The target was L-aspartate 1-decarboxylase from Mucilaginibacter sp. OK283, an enzyme of the family that converts aspartate to beta-alanine. The binder was a nanobody of 112 residues.

Target sequence: MLIVLKSEIQHILVTAVDPSGEDFLQLDEAILVAAKILENEKVLICSQANGARIETYVRKATSGDGTCCISGPATKLMTKGDRIGIMTFAQWGTNDSRSGYPVIINAGKGIR

Starting nanobody: EVQLVESGGGLVQAGGSLRLSCVASGITVSDYILAWYRQPPGNERDWVATITSGGTYYADSVKGRFTVSRDNAKNTLYLQMNSLEPEDTATYYCWDFQNNIWGQGTLVTVSS

Co-folded model of the target and the binder:
Amino acid sequence: MLIVLKSEIQHILVTAVDPSGEDFLQLDEAILVAAKILENEKVLICSQANGARIETYVRKATSGDGTCCISGPATKLMTKGDRIGIMTFAQWGTNDSRSGYPVIINAGKGIR
Amino acid sequence: EVQLVESGGGLVQAGGSLRLSCVASGITVSDYILAWYRQPPGNERDWVATITSGGTYYADSVKGRFTVSRDNAKNTLYLQMNSLEPEDTATYYCWDFQNNIWGQGTLVTVSS
Repeated sequence: MLIVLKSEIQHILVTAVDPSGEDFLQLDEAILVAAKILENEKVLICSQANGARIETYVRKATSGDGTCCISGPATKLMTKGDRIGIMTFAQWGTNDSRSGYPVIINAGKGIR
Repeated sequence: EVQLVESGGGLVQAGGSLRLSCVASGITVSDYILAWYRQPPGNERDWVATITSGGTYYADSVKGRFTVSRDNAKNTLYLQMNSLEPEDTATYYCWDFQNNIWGQGTLVTVSS
């Protein structure tokens, strides 16, 4: 039994923060689909600015505007304009399909 | 700089077809995650389709009718829309996930 990387989004831009909101990460549906991340899936988010690592849950953004919004306590360590990493993990069985995994997306591609 | 320019919108009768184009500059479309969104009059922007290196993905409302594709030689993203319905009336936008850049939009009007 292994816990392995399922999906990773590298260098994604934090577009908004909501310090008074519930504890979650809100992602635009296009981002969720591309990364194969489900609503309410547990994620590990990592700040490139200060190295902070925070576990949270994903909620789908309904606005369709490219949202990556950090809500709740994580806003004490991460802010609008930060580049963050987002990772999810899966428990792998010997006979489970892994076709198309891990999904690794570099959101910083084309940024120097 | 990254720019996305949509074209191909217009008036079309129900049951008809239309192909939208999104010409990119400053990025290579084959290397990026790109999406189509639409904004119906007086409503929020809705996700339509996403293209990644791993495949294409569609909202339930357009599956089987719309096809997203790209032409790397022309650095262009396409949305082929078939079997159009009046509820498909919207301004259609292309979106670059990695740079969080939107095009200006192109209006599609589907008449009954």

The site centred on a short, largely nonpolar target helix running from E29 to A35, with D28 just before it. Nearby lay a loop containing G64, D65 and G66, and a strand that led through I105 and N106 into a loop bearing A107, K109 and G110. The nanobody met this surface with all three CDRs and with framework residues Y37, W47 and W102.

Numbering runs sequentially along each chain and follows no antibody scheme. Every structure and every effect on binding described here came from computation, not experiment. Each design was built on, and compared with, the best one so far, called the incumbent.

## Design 1: F97->N

F97, in the binder's CDR3, packed against target I12, I31 and A107. Consider F97->N, which tended to worsen predicted binding. The complex could not be modelled with confidence, probably because a small polar amide was a poor partner for that hydrophobic patch. The starting nanobody remained the incumbent.

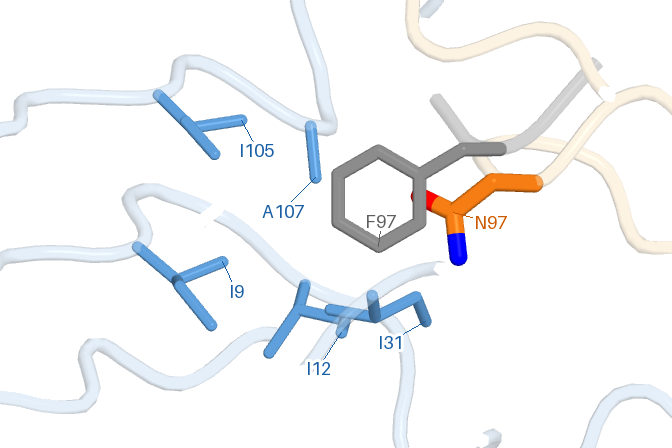
F97->N near target I12, I31 and A107, with the old side chain in gray, the new one in orange and target residues in blue. Here and below, any dashes link polar atoms that lie close in one sampled model; some don't hold up in repeat predictions, and the text doesn't count them.

## Design 2: Y32->D

Y32, in CDR1, lay against target G110 and hydrogen-bonded to its backbone. For predicted binding, Y32->D was beneficial, and this design became the incumbent. The aspartate gave up those contacts and only grazed target K109. A negative charge near the lysine may have helped, but so light a contact did not fully explain the gain.

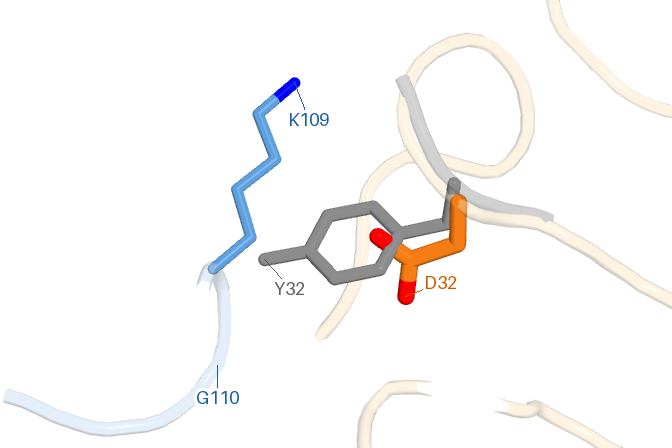
Y32->D beside target K109 and G110.

## Design 3: W95->Q

The CDR3 tryptophan W95 rested on target A30, I31 and G66. Given W95->Q, the model expected essentially unaltered binding, and the incumbent stayed.

The glutamine merely brushed target T67, and the nanobody shifted. Binder I33 traded target A34 for A107, binder Y57 picked up target A34, and binder F97 reached target T67. Meanwhile, binder D31 lost its salt bridge to target K109, and binder Y37 left target A30. The new packing apparently offset the losses.

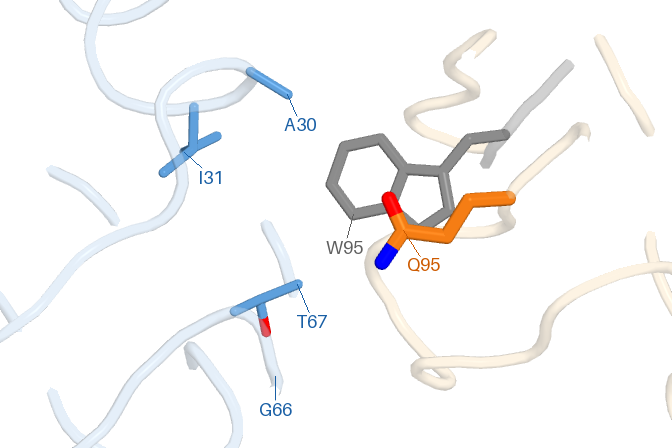
W95->Q with target A30, I31, G66 and T67.

## Design 4: I33->A + T50->G

Binder I33, in CDR1, packed on target A34 and I105, while T50, in CDR2, lightly touched target A30, V33 and A34. Together, I33->A + T50->G made predicted binding much worse, and neither was kept. No reliable pose emerged. Trimming both side chains may have left a hollow over the helix, though their shares of the damage could not be separated.

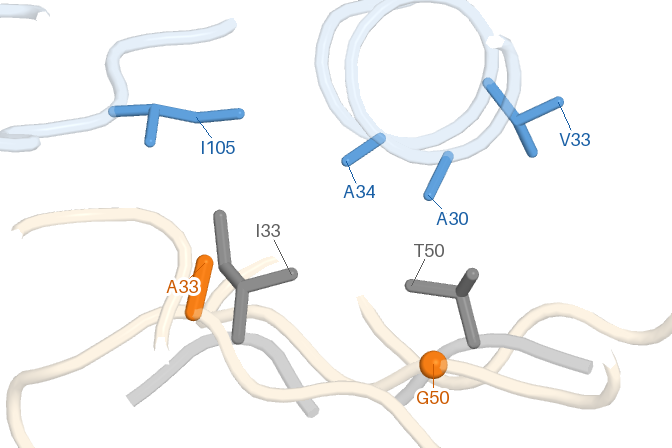
I33->A + T50->G facing target A30, V33, A34 and I105.

## Design 5: D31->P + Y57->F

D31, in CDR1, formed a salt bridge with target K109, and Y57, in CDR2, packed on target V33. For computed binding, D31->P + Y57->F was very harmful, and the incumbent held. The model found no convincing placement. Proline removed a charge and could have distorted CDR1, whereas phenylalanine removed only a hydroxyl. That made proline the likelier culprit, although neither change was tested alone.

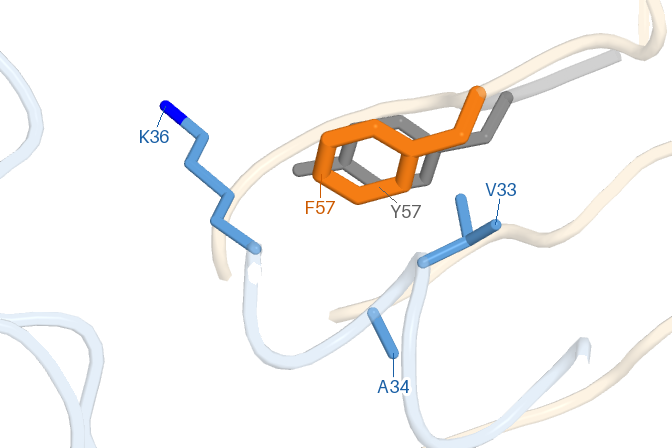
Y57->F near target V33, A34 and K36.

## Design 6: I33->K + F97->T

Binder I33 covered target A34 and I105, and binder F97 covered target I12, I31, I105 and A107. Given I33->K + F97->T, the model expected greatly diminished binding, so the pair was dropped. The pose was uncertain. A charge at one position and a short polar group at the other would both have been ill suited to this nonpolar surface.

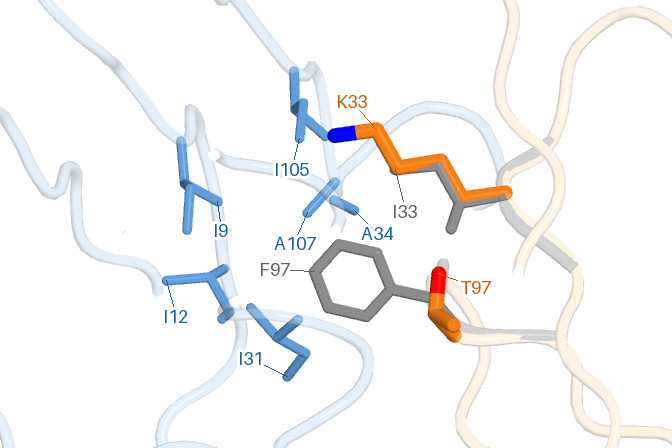
I33->K + F97->T laid onto the earlier pose, with target I12, I31, A34, I105 and A107.

## Design 7: T50->D

Binder T50 sat at the edge of contact with target A30, V33 and A34. The single change T50->D sharply worsened predicted binding and was discarded. There was no dependable pose to inspect. A carboxylate pressed toward alanines and a valine would probably lose water without gaining a partner, so even a lightly touching position could be demanding.

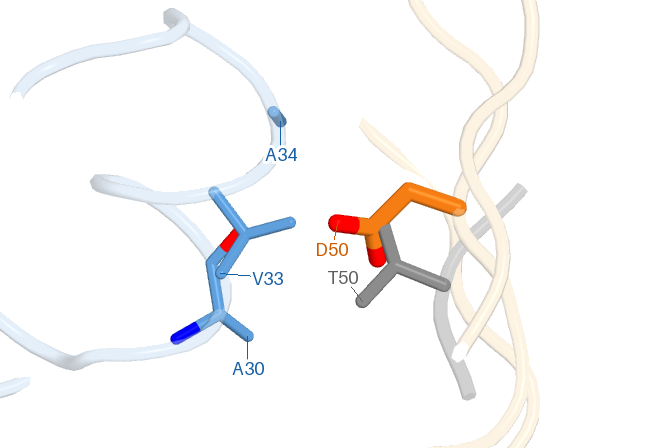
T50->D opposite target A30, V33 and A34.

## Design 8: Y57->M + Q98->E

Binder Y57 packed on target V33, and Q98, in CDR3, on target A107 and K109. For predicted binding, Y57->M + Q98->E was inconsequential, and the incumbent was retained.

Methionine kept the contact with target V33. The glutamate packed on target K109 and formed a salt bridge with it, but binder D31 lost its own bridge to that lysine. One ion pair seemed simply to have replaced another.

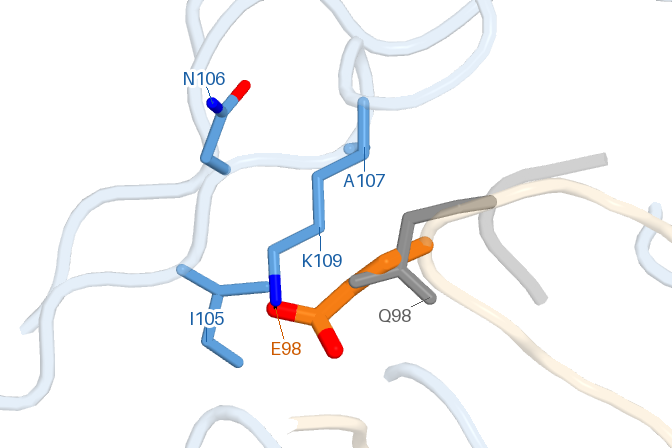
Q98->E with target I105, N106, A107 and K109.

## Design 9: D31->I

Binder D31 was still paired with target K109 in the incumbent. Given D31->I, the model expected diminished binding, and the aspartate was kept. Isoleucine made no lasting contact with the target, and binder W95 came off target A30. The likely cost was giving up an ion pair with nothing gained in exchange.

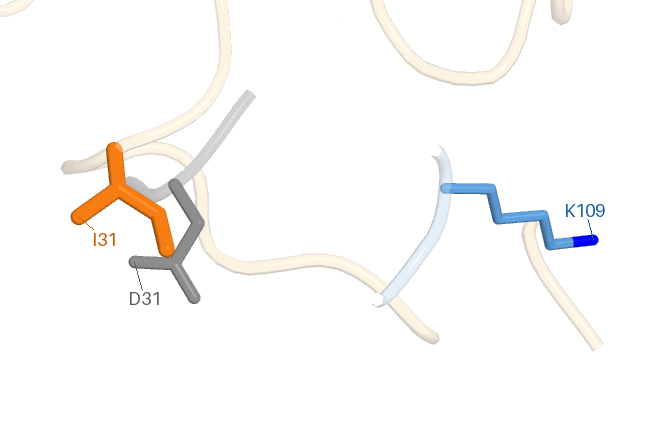
D31->I near target K109.

## Design 10: F97->I + Q98->L

Binder F97 lay on target I12, I31, I105 and A107, with its neighbour Q98 on target A107 and K109. Consider F97->I + Q98->L, which tended to weaken modelled binding and was not carried forward. The complex had no well-defined pose. Both replacements were hydrophobic, so that property alone was evidently not enough. Isoleucine's branching close to the backbone or the loss of the glutamine amide could have been responsible.

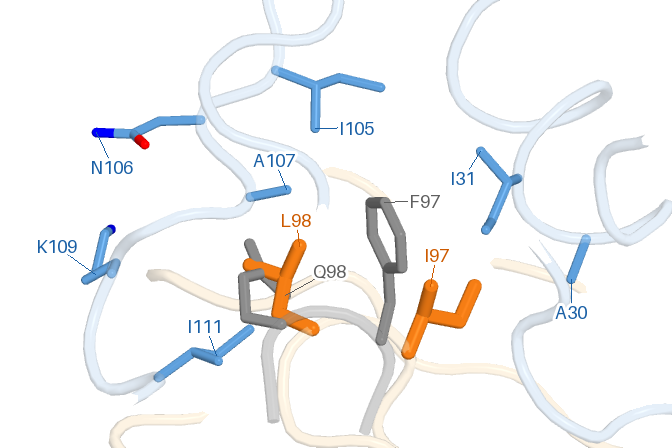
F97->I + Q98->L among target I31, I105, N106, A107 and K109.

## Design 11: N99->H

N99, in CDR3, made only a glancing contact with target G110. For predicted binding, N99->H was highly beneficial, and this design became the incumbent.

The histidine packed on target K109, although binder D31 lost its salt bridge to that lysine. Across the interface, framework Y37 gained packing on target D28, and framework R45 settled on target G64 with a backbone-to-backbone hydrogen bond. The ring probably offered the lysine's long side chain a better surface, and the distant gains suggested that the whole nanobody sat more snugly.

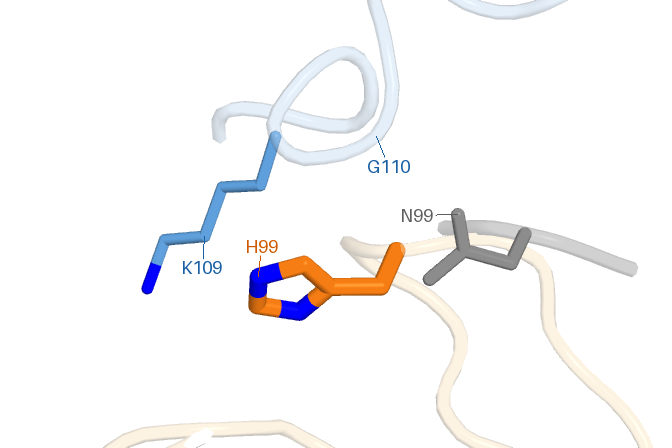
N99->H beside target K109 and G110.

## Design 12: T50->N + F97->K

Binder T50 now packed on target V33, while binder F97 still contacted target I12, I31, I105 and A107. Given T50->N + F97->K, the model expected much weaker binding, and the incumbent stood. No trustworthy pose resulted. A lysine among isoleucines and an amide against the helix were both plausible liabilities, but the pair did not show which mattered more.

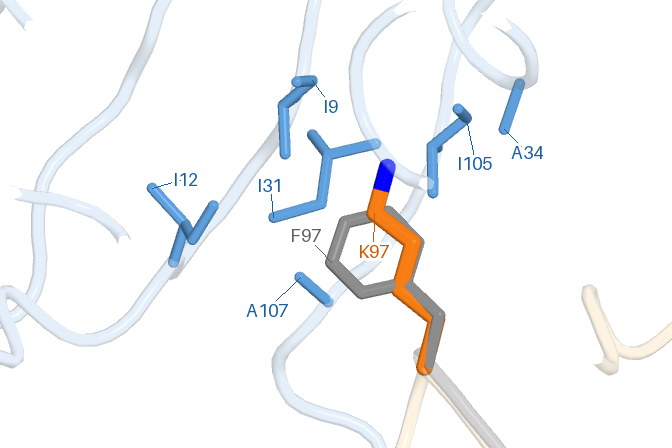
F97->K laid onto the earlier pose, with target I12, I31, I105 and A107.

## Design 13: Y57->H

Binder Y57 leaned on the helix at target V33. Y57->H worsened predicted binding and was set aside. Histidine still packed on the same valine, so the contacts did not explain the loss. A smaller, more polar ring may have covered it less effectively than tyrosine, or than the methionine of design 8.

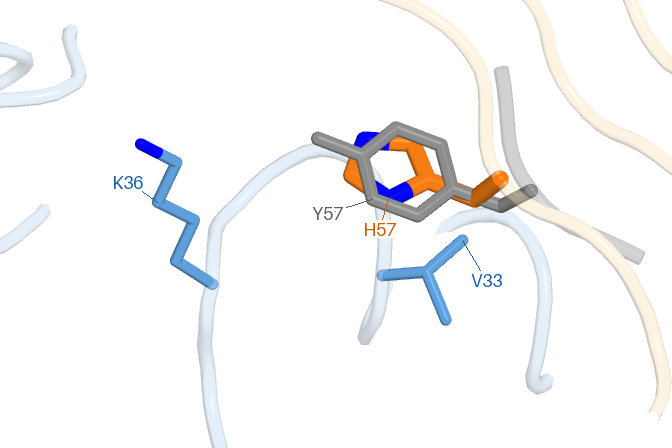
Y57->H near target V33 and K36.

## Design 14: Y57->D + H99->D

Binder Y57 and H99 packed on target V33 and K109, respectively. For computed binding, Y57->D + H99->D was severely harmful, and both incumbent residues stayed.

D57 still touched target V33, but D99 found no stable partner despite the nearby lysine. Binder R45 lost its packing and hydrogen bond with target G64, and binder T50 left target V33, while binder Q98 gained packing on target A107. Much of what had arrived with the histidine was thus undone, though a charge against the valine may also have contributed.

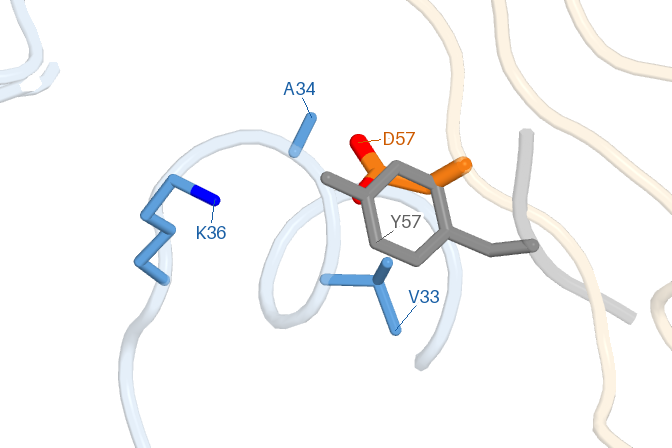
Y57->D near target V33, A34 and K36.

## Design 15: T50->M

The short side chain of binder T50 rested on target V33. Given T50->M, the model expected diminished binding, and threonine was retained. The nanobody adopted a different pose, with methionine packing on target I31 instead. The longer side chain suited a nonpolar helix chemically, but probably did not fit the original space.

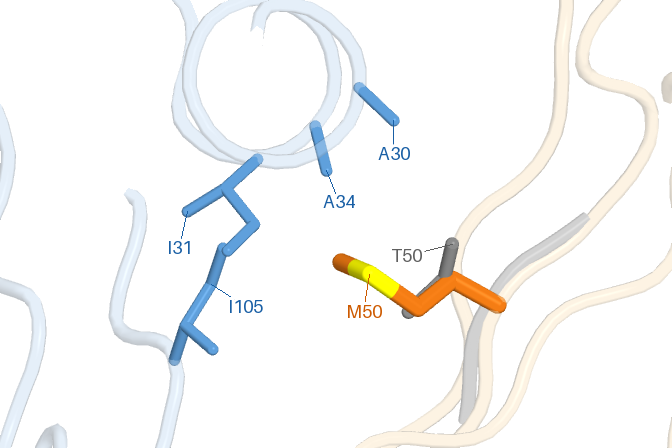
T50->M with the two binders superimposed, near target A30, I31, A34 and I105.

## Design 16: T50->H

Binder T50, against target V33, was varied again. Consider T50->H, which tended to worsen predicted binding greatly and left the incumbent in place. The model could not settle on a pose. A rigid, polar ring was probably both too bulky and poorly matched to the helix, consistent with the earlier methionine and aspartate results.

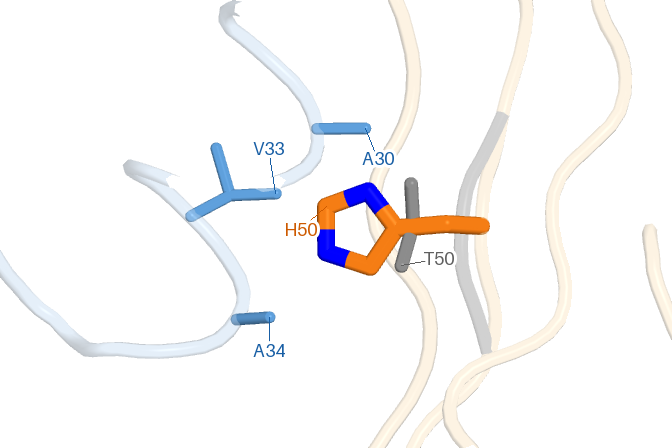
T50->H laid onto the earlier pose, with target A30, V33 and A34.

## Design 17: G54->Y + F97->L

G54, in CDR2, had no consistent contact with the target, whereas binder F97 packed on target I12, I31, I105 and A107. For predicted binding, G54->Y + F97->L was beneficial, and the pair passed into a new incumbent.

The tyrosine hydrogen-bonded to the backbone of target A34 and packed on target K36 and V103. Leucine kept only the contact with target I31, and binder Q98 gained a hydrogen bond to the backbone of target N106. Extending the interface past the end of the helix was an attractive explanation, but neither change was isolated.

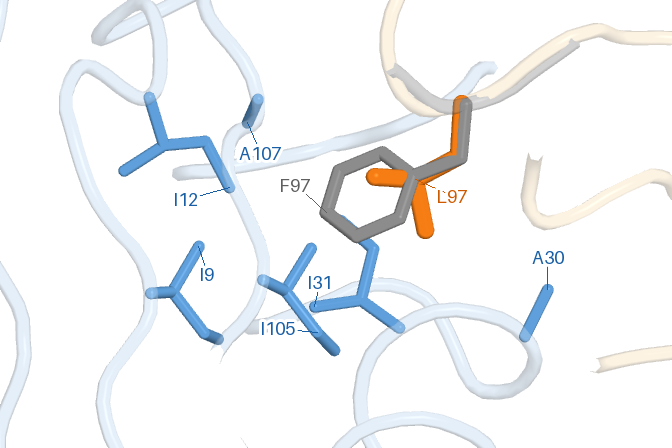
F97->L among target I12, A30, I31, I105 and A107.

## Design 18: Y54->L + Y57->T

Binder Y54 contacted target A34, K36 and V103, and binder Y57 covered target V33. Given Y54->L + Y57->T, the model expected diminished binding, so both tyrosines were kept.

Leucine could not supply the side-chain hydrogen bond and only skimmed target K36 and G100. T57 held on to target V33, but binder T50 lost that contact. The result fitted a useful role for Y54, though the smaller residue at 57 might have shared the blame.

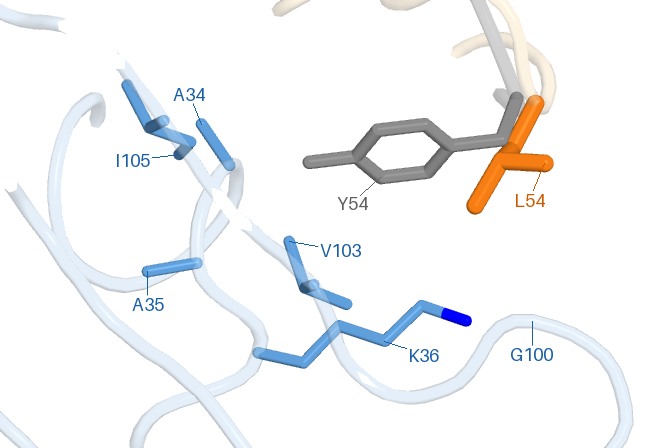
Y54->L near target A34, K36, G100 and V103.

## Design 19: L97->Y

Binder L97 packed on target I31. L97->Y made predicted binding much worse, and leucine stayed. No credible pose was obtained. Since phenylalanine had served here earlier, the hydroxyl may have been unwelcome in the hydrophobic patch, or the incumbent may no longer have had room for a ring.

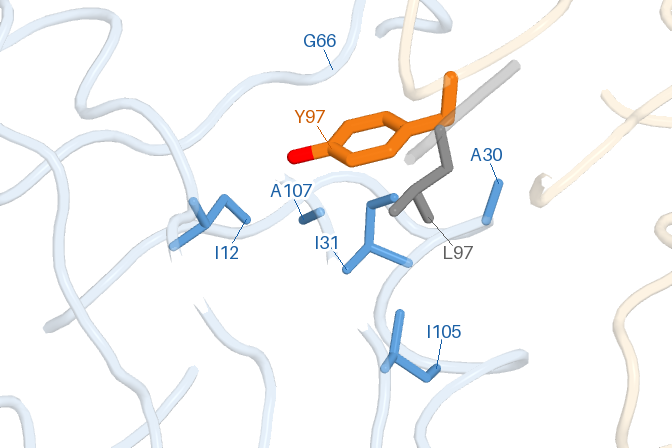
L97->Y among target I12, A30, I31, I105 and A107.

## The resulting nanobody

The best overall was design 17, carrying Y32->D + G54->Y + F97->L + N99->H. Its predicted binding was far better than that of the start, and its interface was modelled with confidence. In that model, binder D32 formed the salt bridge to target K109, and binder Q98 made a backbone-to-backbone hydrogen bond with the same lysine.

Final sequence: EVQLVESGGGLVQAGGSLRLSCVASGITVSDDILAWYRQPPGNERDWVATITSYGTYYADSVKGRFTVSRDNAKNTLYLQMNSLEPEDTATYYCWDLQHNIWGQGTLVTVSS

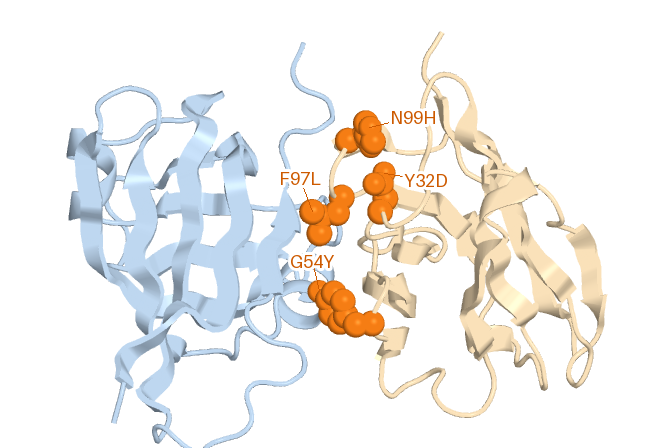
The whole final complex, with the target in pale blue, the binder in pale orange and side chains that differ from the start as orange spheres.

## What the target wants

The predictions favored close, largely nonpolar cover for the target helix and neighbouring I105, supplied by binder I33, W47, T50, T52, Y57, W95 and L97. Position 97 did best with leucine or phenylalanine against target I31, and position 50 with a compact threonine. Position 57 favored tyrosine, with methionine tolerated in one pair of changes. Glutamine could replace W95, but with a shifted pose and no predicted gain.

Around that core, the predictions favored histidine at binder 99 against target K109, aspartate at 32 nearby, and glutamine at 98 bonding to the target backbone. Aspartate at 31 was preferred to isoleucine, although its salt bridge did not persist. Tyrosine at 54 appeared useful for reaching target A34, K36 and V103, on the evidence of paired changes only. Framework Y37, R45 and W102, never varied, held the side of the site formed by target D28, G64 and D65.

The predictions argued against polar or charged side chains at binder 97, tyrosine included, against bulk or charge at 50, and against small polar residues at 57. Designs that shrank or charged binder I33, or put proline at 31, also fared badly, though always alongside another change. Adding acids near target K109 was no general recipe, as only the one at 32 improved predicted binding.